Substitutions in a nanobody designed against anthranilate synthase

The target, anthranilate synthase, possibly a single domain of it: MILLIDNYDSFSYNLFQLIGEINPDIMVYRNDKISIDEIRELNPEAIILSPGPGRCENAGICIDIVKEFYTEIPILGVCLGHQAICTAFGAKVSYAKRLMHGKSSRISLDADSIFEGLPNEITVGRYHSLSLLEDTLPEELKIISKSNDDGEVMAVKHNEFDVYGLQFHPESILTPDGLRIMENFLNKV

The starting nanobody, numbered sequentially like the target: QVQLVESGGGLVQAGGSLRLSCAASGYTFSIYVAGWFRQAPGKEREGVAAMVFENGRTLYADSVKGRFTISRDKGKNTVYLQMDSLKPEDTATYYCAALIEENEKHMRAHWGQGTQVTVSS

Co-folded model of the target and the binder:
């Protein structure tokens, strides 16, 4: 079962559709409707933290989920969820270099299993006003992608555990390779 | 238990049309998102169309945009897929899927049994 934490995302049906192409067993909770103990009882195969409005510190249980489960359960964070992962490990999230409101970027991909079968550079959709402040990156996290346009960090991973943050939207039509990225994450579980 | 039942599949010639229906039934439930997936023999499942049931906001796969139209009847808890300008490449088993709110806490994915669509050249 895939646990999707919905951060009141306007595009949650896109992410549902993308996950559903890979694993039909999906349970969705809003970020203020589930506890750590309930997640432990559910024992999901993976946790996906959705996009959403505002700051990740105000995104209900998201940061606590990362802190509690990062050694036990694969976690993928998208946009706001990526920022929650970064914040959980002590990074700072601030205003992005550019406001991205439904725009494409070319991003460079480092070698990593989540990018298996992809070229070194892909096109992604971006929908964010906040991003990771790169010089605050904690030692637990590694950058695995940056934008060729503005140098923004586009993806991070935990050095030891299956925890990934994507600043871009794999579920967006502007991200043609999003299915492959999601497959590479979900098939590791 | 909420059940999804598809209907409207069949054999049609290229350039033809079909309309699929998916009716949700059961005790006290709300549909949050409803949509259609398809799977051809030897291929991976793909999303075709989805709709936010309350406000009617839609999403389409590029391969069907402009040819397929998703719609709903809120009073009947039914979602439809109007398929026009059908191509042999549209041949697949079509599955209805929905995120069903079972309480004020969570939603769960439900899937129909599928209906066959065959487009002959």
């Amino acid at each position: 079962m895939i646990l999707l934490i919905d951060n009141y995302d306007s595009f949650s049906y896109n992410l549902f559709q993308l996950i559903g192409e890979i694993n039909p067993d999906i349970m969705v909770y809003r970020n203020d409707k589930i506890s750590i103990d309930e997640i432990r009882e559910l024992n999901p195969e993976a946790i996906i933290l959705s996009p959403g409005p505002g700051r990740c510190e105000n995104a209900g249980i998201c940061i606590d989920i990362v802190k509690e489960f990062y050694t036990e359960i694969p976690i993928l964070g998208v946009c706001l969820g990526h920022q929650a992962i970064c914040t959980a490990f002590g990074a700072k999230v601030s205003y992005a270099k550019r406001l991205m409101h439904g725009k494409s970027s070319r991003i460079s991909l480092d070698a990593d299993s989540i990018f298996e079968g992809l070229p070194n550079e892909i096109t992604v959709g971006r929908y964010h006003s906040l991003s990771l402040l790169e010089d605050t990156l904690p030692e637990e996290l590694k950058i695995i992608s940056k934008s060729n346009d503005d140098g923004e960090v586009m993806a991070v991973k935990h050095n030891e555990f299956d925890v990934y943050g994507l600043q871009f939207h794999p579920e967006s039509i502007l991200t043609p390779d999003g299915l492959r990225i999601m497959e590479n994450f979900l098939n590791k579980v | 238990q909420v059940q999804l039942v598809e209907s409207g599949g069949g054999l049609v010639q290229a350039g033809g049309s079909l309309r699929l229906s998916c009716a949700a039934s059961g005790y006290t439930f709300s549909i949050y998102v409803a949509g259609w997936f398809r799977q051809a023999p030897g291929k991976e499942r793909e999303g075709v169309a989805a709709m936010v049931f309350e406000n009617g906001r839609t999403l389409y796969a590029d391969s069907v945009k402009g040819r397929f139209t998703i719609s709903r009847d809120k009073g009947k808890n039914t979602v439809y897929l109007q398929m026009d300008s059908l191509k042999p490449e549209d041949t697949a088993t079509y599955y209805c899927a929905a995120l069903i709110e079972e309480n004020e806490k969570h939603m769960r994915a439900h899937w129909g049994q599928g209906t066959q669509v065959t487009v002959s050249s």

All structures and binding outcomes here are computed predictions, and none comes from an assay.

The first mutant was Val52Leu/Ala109Lys. Val52, in the binder's CDR2, lay against target Tyr13, while Ala109, in CDR3, touched target Phe16 and shared a backbone hydrogen bond with Ile26. The pair was predicted to be very harmful to binding, so the starting sequence remained the working design. Leu52 still met Tyr13, but Lys109 only grazed its neighbors and lost the backbone bond. A long, charged side chain may not fit there, although the two substitutions were not separated.

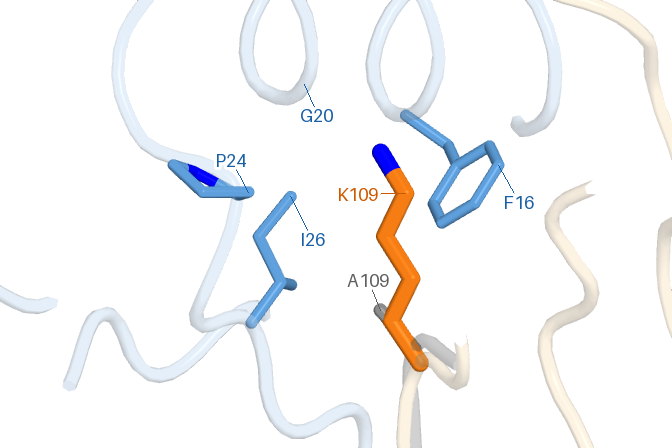
Ala109Lys near target Phe16, Gly20, Pro24 and Ile26, with the old side chain gray, the new one orange and target residues blue. Here and below, any dashes link polar atoms that lie close in one sampled model; a bond that most other predictions lack is treated as absent in the text.

Lys105Phe replaced a CDR3 lysine that formed a salt bridge with target Glu38. The computed result was a loss of binding relative to the working design. The ring merely brushed target Tyr29, Arg30 and Lys33, apparently too little to repay the missing charge pair.

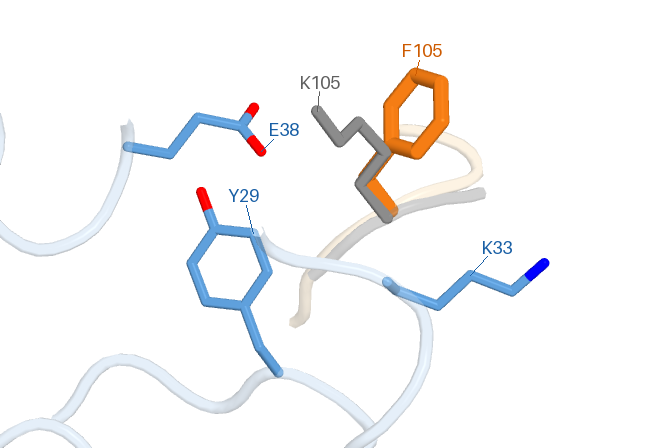
Lys105Phe with target Tyr29, Lys33 and Glu38.

His106Tyr changed the next residue, which rested on Met27 and Tyr29 of a target strand. Binding was expected to increase, and this mutant became the working design. Tyrosine kept both partners, and binder Lys105 now also leaned on Tyr29. The larger ring probably covered this largely nonpolar patch better.

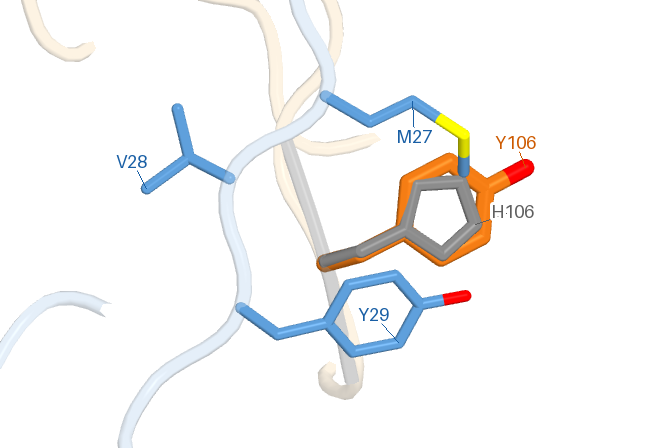
His106Tyr with target Met27, Val28 and Tyr29.

Leu59Tyr altered a CDR2 leucine that spanned Tyr13, Asn14 and Gln17 on a target helix. It was predicted to harm binding and was discarded. Tyrosine retained only Tyr13, and binder Phe37 lost contact with target Gly20. A rigid ring seemed to follow the helix less well than branched leucine.

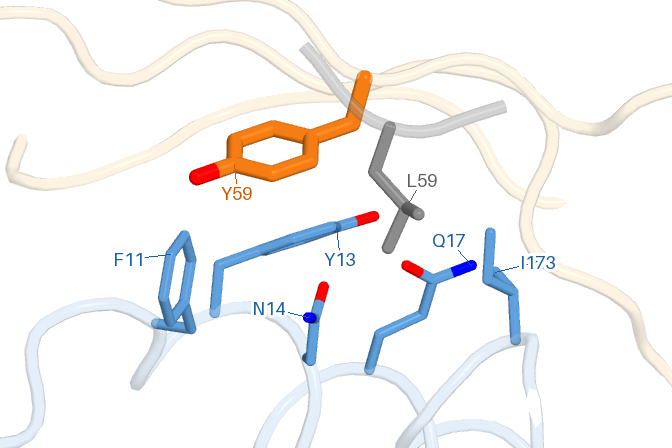
Leu59Tyr with target Phe11, Tyr13, Asn14, Gln17 and Ile173.

Val33Met lengthened a CDR1 side chain in contact with target Tyr13 and Phe16. Modelled binding fell below that of the working design. Methionine reached the same two rings, so the contacts did not explain the loss.

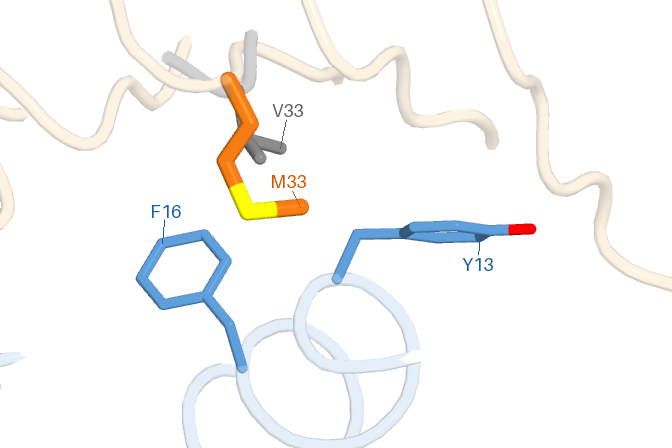
Val33Met with target Tyr13 and Phe16.

Leu99Met exchanged a CDR3 leucine seated against target Phe16 and Val28. Binding was expected to decrease sharply. Methionine kept both partners, but binder Phe37 came away from target Gly20, and binder Leu59 from Asn14 and Gln17. This suggested that the shape of residue 99 influenced how the whole binder sat against the helix.

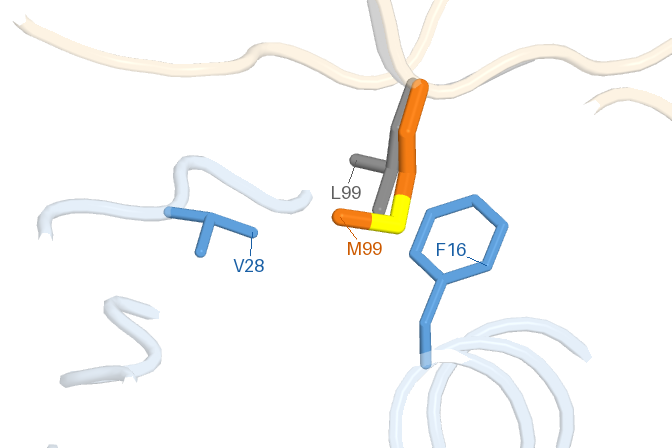
Leu99Met with target Phe16 and Val28.

Arg57Gln/Leu99Glu changed that leucine together with a CDR2 arginine lying along target Phe11 and Tyr13. The combination was predicted to be very harmful to binding. The mutant could not be placed reliably on the target, leaving its contacts unknown. Burying a carboxylate among nonpolar residues was a plausible cause, but a contribution from Gln57 could not be excluded.

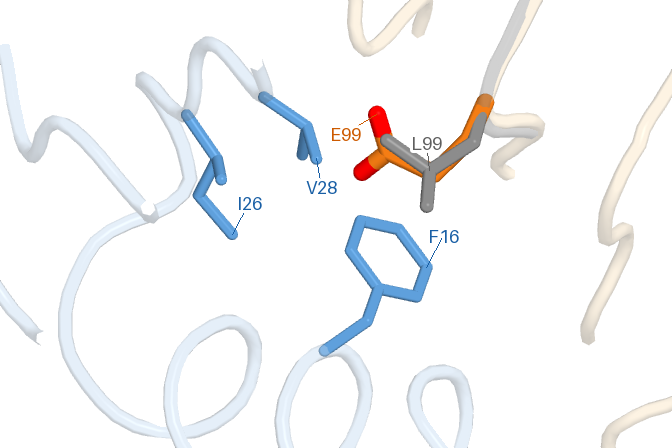
Leu99Glu, laid onto the earlier design's pose, with target Phe16, Ile26 and Val28.

Tyr106Glu put an acid in place of the ring covering target Met27 and Tyr29. The computed outcome was weaker binding, and tyrosine stayed. Glutamate touched and hydrogen-bonded to Tyr29, but neither it nor binder Arg108 now reached Met27. Covering the methionine was probably worth more than the added polar bond.

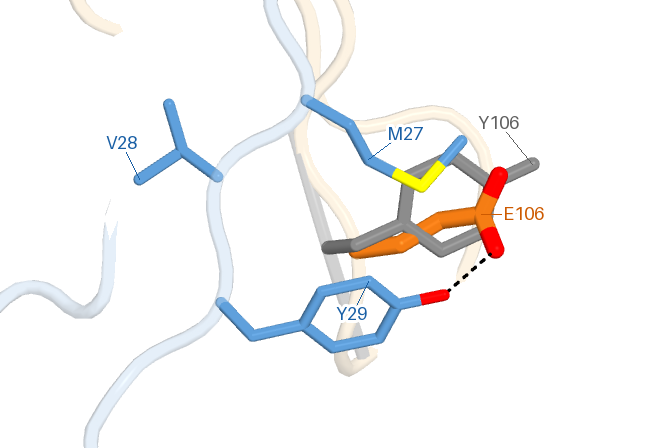
Tyr106Glu with target Met27, Val28 and Tyr29.

Tyr32Ser shortened a CDR1 residue that, in the working design, only skimmed target Arg30. Binding was expected to stay about level, and the substitution was not kept. Serine made no lasting contact with the target, but there had apparently been little to lose in this pose.

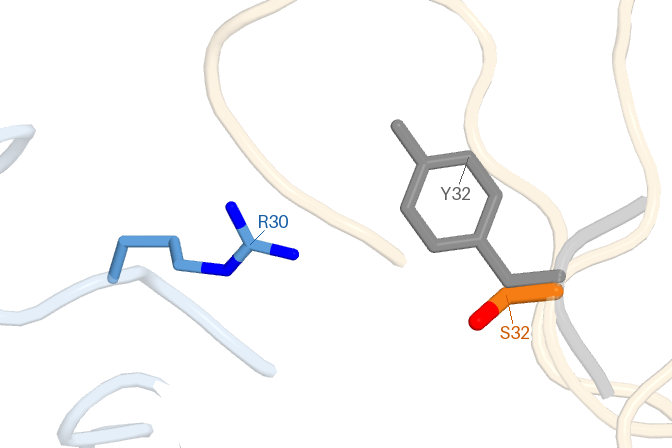
Tyr32Ser with target Arg30.

Arg108His replaced a CDR3 arginine that formed a salt bridge with target Asp25 and lay across Met27. It was predicted to damage binding severely. Histidine held on to Met27 but not Asp25, while binder Val33 lost target Phe16 and binder Leu59 lost Gln17. Shorter and mostly uncharged, histidine probably could not supply an anchor that had steadied the wider interface.

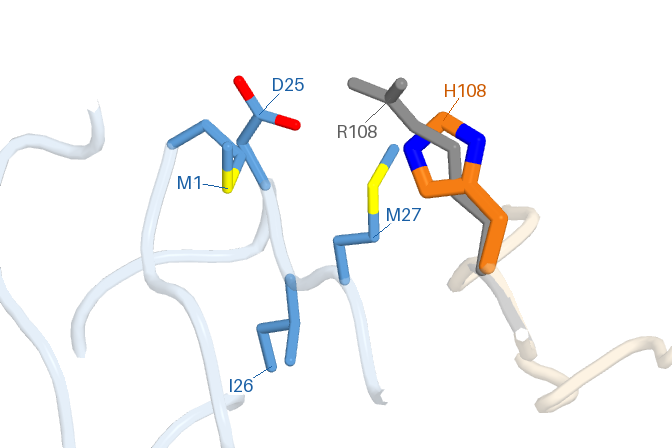
Arg108His with target Met1, Asp25, Ile26 and Met27.

Tyr106Asp/Arg108Ser removed both the ring over target Met27 and Tyr29 and the partner of target Asp25. The calculation gave a large loss of binding. No dependable arrangement of the complex emerged. The result agreed with the earlier single substitutions at these positions, though it could not be divided between the two.

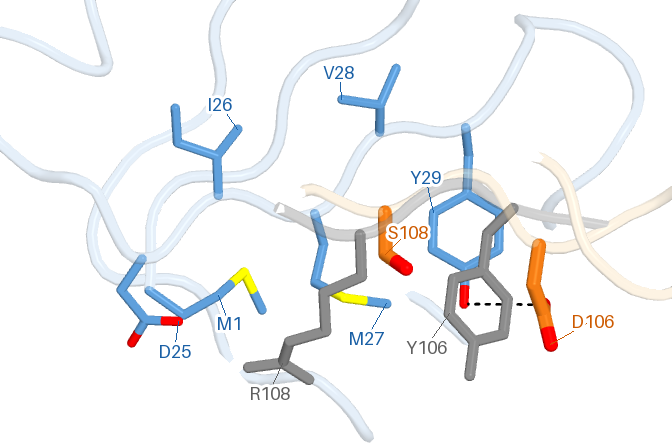
Tyr106Asp/Arg108Ser with target Met1, Asp25, Ile26, Met27, Val28 and Tyr29.

Leu99Tyr brought an aromatic ring to the leucine site beside target Phe16 and Val28. Binding was expected to drop steeply. The position of the binder was again uncertain, so no contacts could be assigned. Tyrosine was probably too bulky for a space that suited leucine.

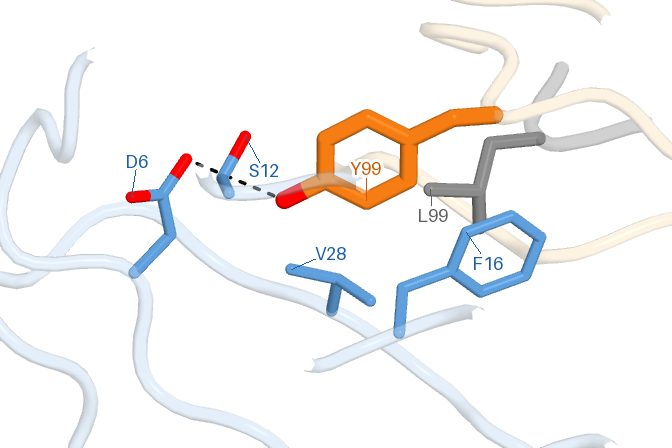
Leu99Tyr with target Asp6, Ser12, Phe16 and Val28.

Val52Ile/Glu104Ser combined a change at the valine next to target Tyr13 with one at a CDR3 glutamate that just reached target Lys33. The pair was predicted to be largely inconsequential for binding and was not carried forward. Ile52 maintained the Tyr13 contact, Ser104 had no persistent partner, and binder Leu59 slipped off target Gln17. Either both substitutions mattered little or their effects cancelled.

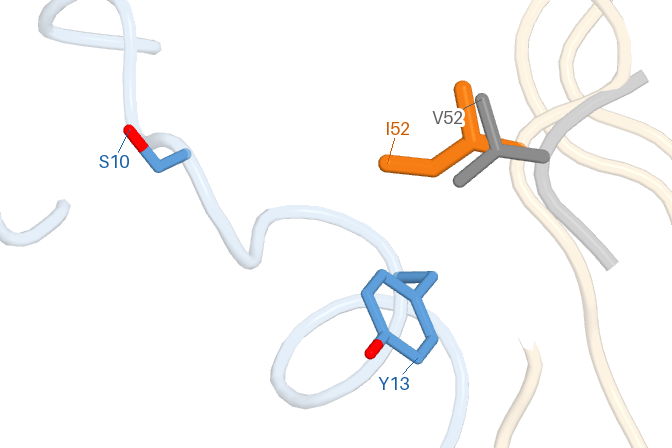
Val52Ile with target Ser10 and Tyr13.

Val52Gly/Ala109Ser revisited the valine beside target Tyr13 and the alanine that touched target Phe16 and Ile26 and bonded to the Ile26 backbone. The computed result was a gain in binding, making this the working design. Gly52 hardly reached Tyr13. Ser109 gave up Phe16 but preserved the backbone pairing and added hydrogen bonds to the main chain of target Pro24 and Ile26. Elsewhere, the backbone of binder Ala49 bonded to target Gln17, and binder Ala97 met Phe16. A small hydroxyl may have satisfied the strand edge while glycine allowed a closer approach, but neither was tested alone.

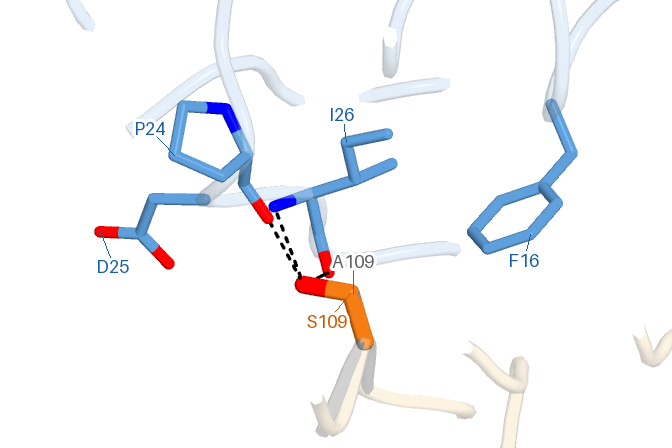
Ala109Ser with target Phe16, Pro24, Asp25 and Ile26.

Arg57Gly removed the CDR2 side chain that now rested on target Tyr13. Binding was expected to increase, and the substitution joined the working design. Glycine scarcely contacted Tyr13, but binder Asn55 gained a hydrogen bond to the backbone of target Ser10, and binder Glu44 no longer lay close to the like charge of target Glu183. The extra room or flexibility may have let the loop, and the binder with it, settle more favorably.

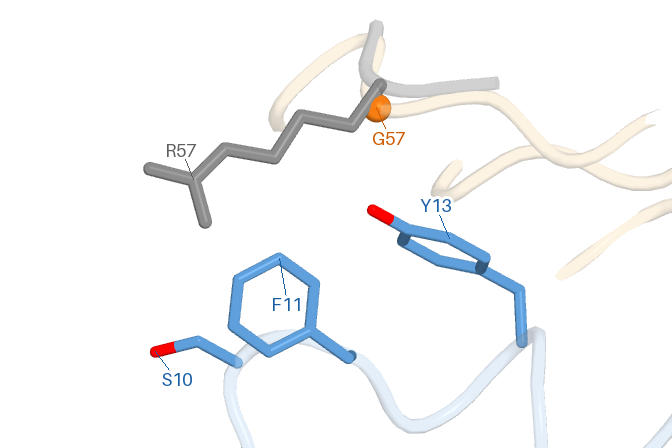
Arg57Gly with target Ser10, Phe11 and Tyr13.

Leu99Gly deleted the side chain that met target Phe16 and Val28. It was predicted to harm binding, and leucine was retained. Glycine made only faint contact with Phe16. Binder Ser109 picked up that ring, but binder Ala97 lost it, and binder Trp111 left target Gly20. Removing leucine probably left a gap, and together the substitutions here suggested a need for nonpolar bulk of a particular shape.

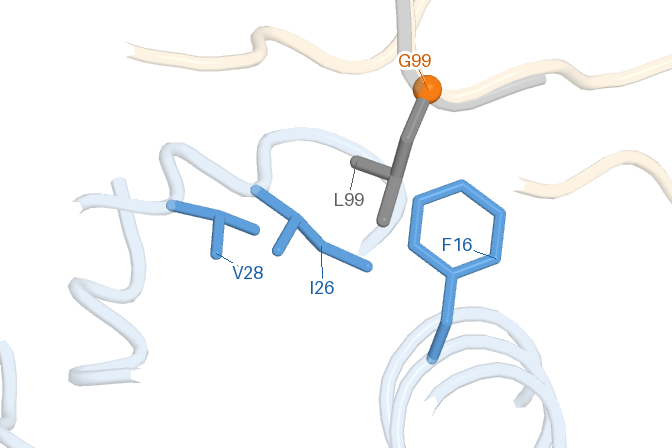
Leu99Gly with target Phe16, Ile26 and Val28.

The best design overall therefore carried Val52Gly/Arg57Gly/His106Tyr/Ala109Ser. It was predicted to bind far better than the starting nanobody, with a confidently modelled interface.

Its sequence was: QVQLVESGGGLVQAGGSLRLSCAASGYTFSIYVAGWFRQAPGKEREGVAAMGFENGGTLYADSVKGRFTISRDKGKNTVYLQMDSLKPEDTATYYCAALIEENEKYMRSHWGQGTQVTVSS

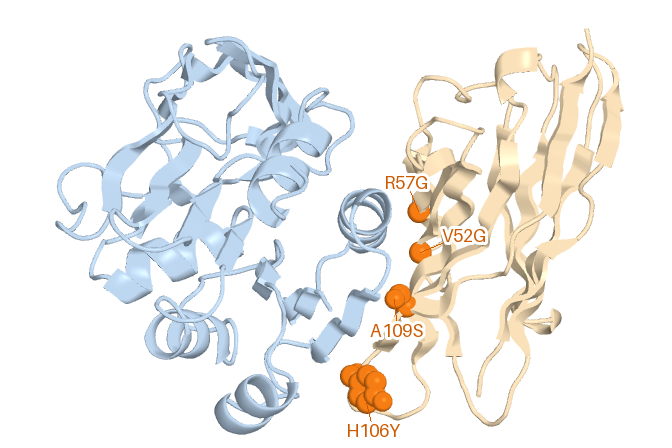
The final complex, with the target pale blue, the binder pale orange and the side chains that differ from the start shown as orange spheres.

The predictions favored a binder that gripped two neighboring surfaces of the target. Along the strand from Asp25 to Tyr29, binder residues 107 and 109 paired their backbones with Val28 and Ile26. The preferred side chains were arginine at 108 for target Asp25, tyrosine at 106 over Met27 and Tyr29, and lysine at 105 for nearby Glu38. A small residue suited 109, with serine present in the best design. Between strand and helix, leucine at 99 outperformed every alternative tried against target Phe16 and Val28.

On the helix from Ser12 to Glu21, the predictions favored compact, branched side chains, valine at binder position 33 and leucine at 59, with framework Phe37 and Trp111 supplying further contact. Glycine was preferred at 57, and also at 52 when accompanied by Ser109. They disfavored breaking either salt bridge, placing an acid at 106, enlarging 33 or 59, and changing the size or shape of 99. Long or charged side chains at the close-fitting positions 99 and 109 also looked best avoided, although the charged ones were tried only in double mutants.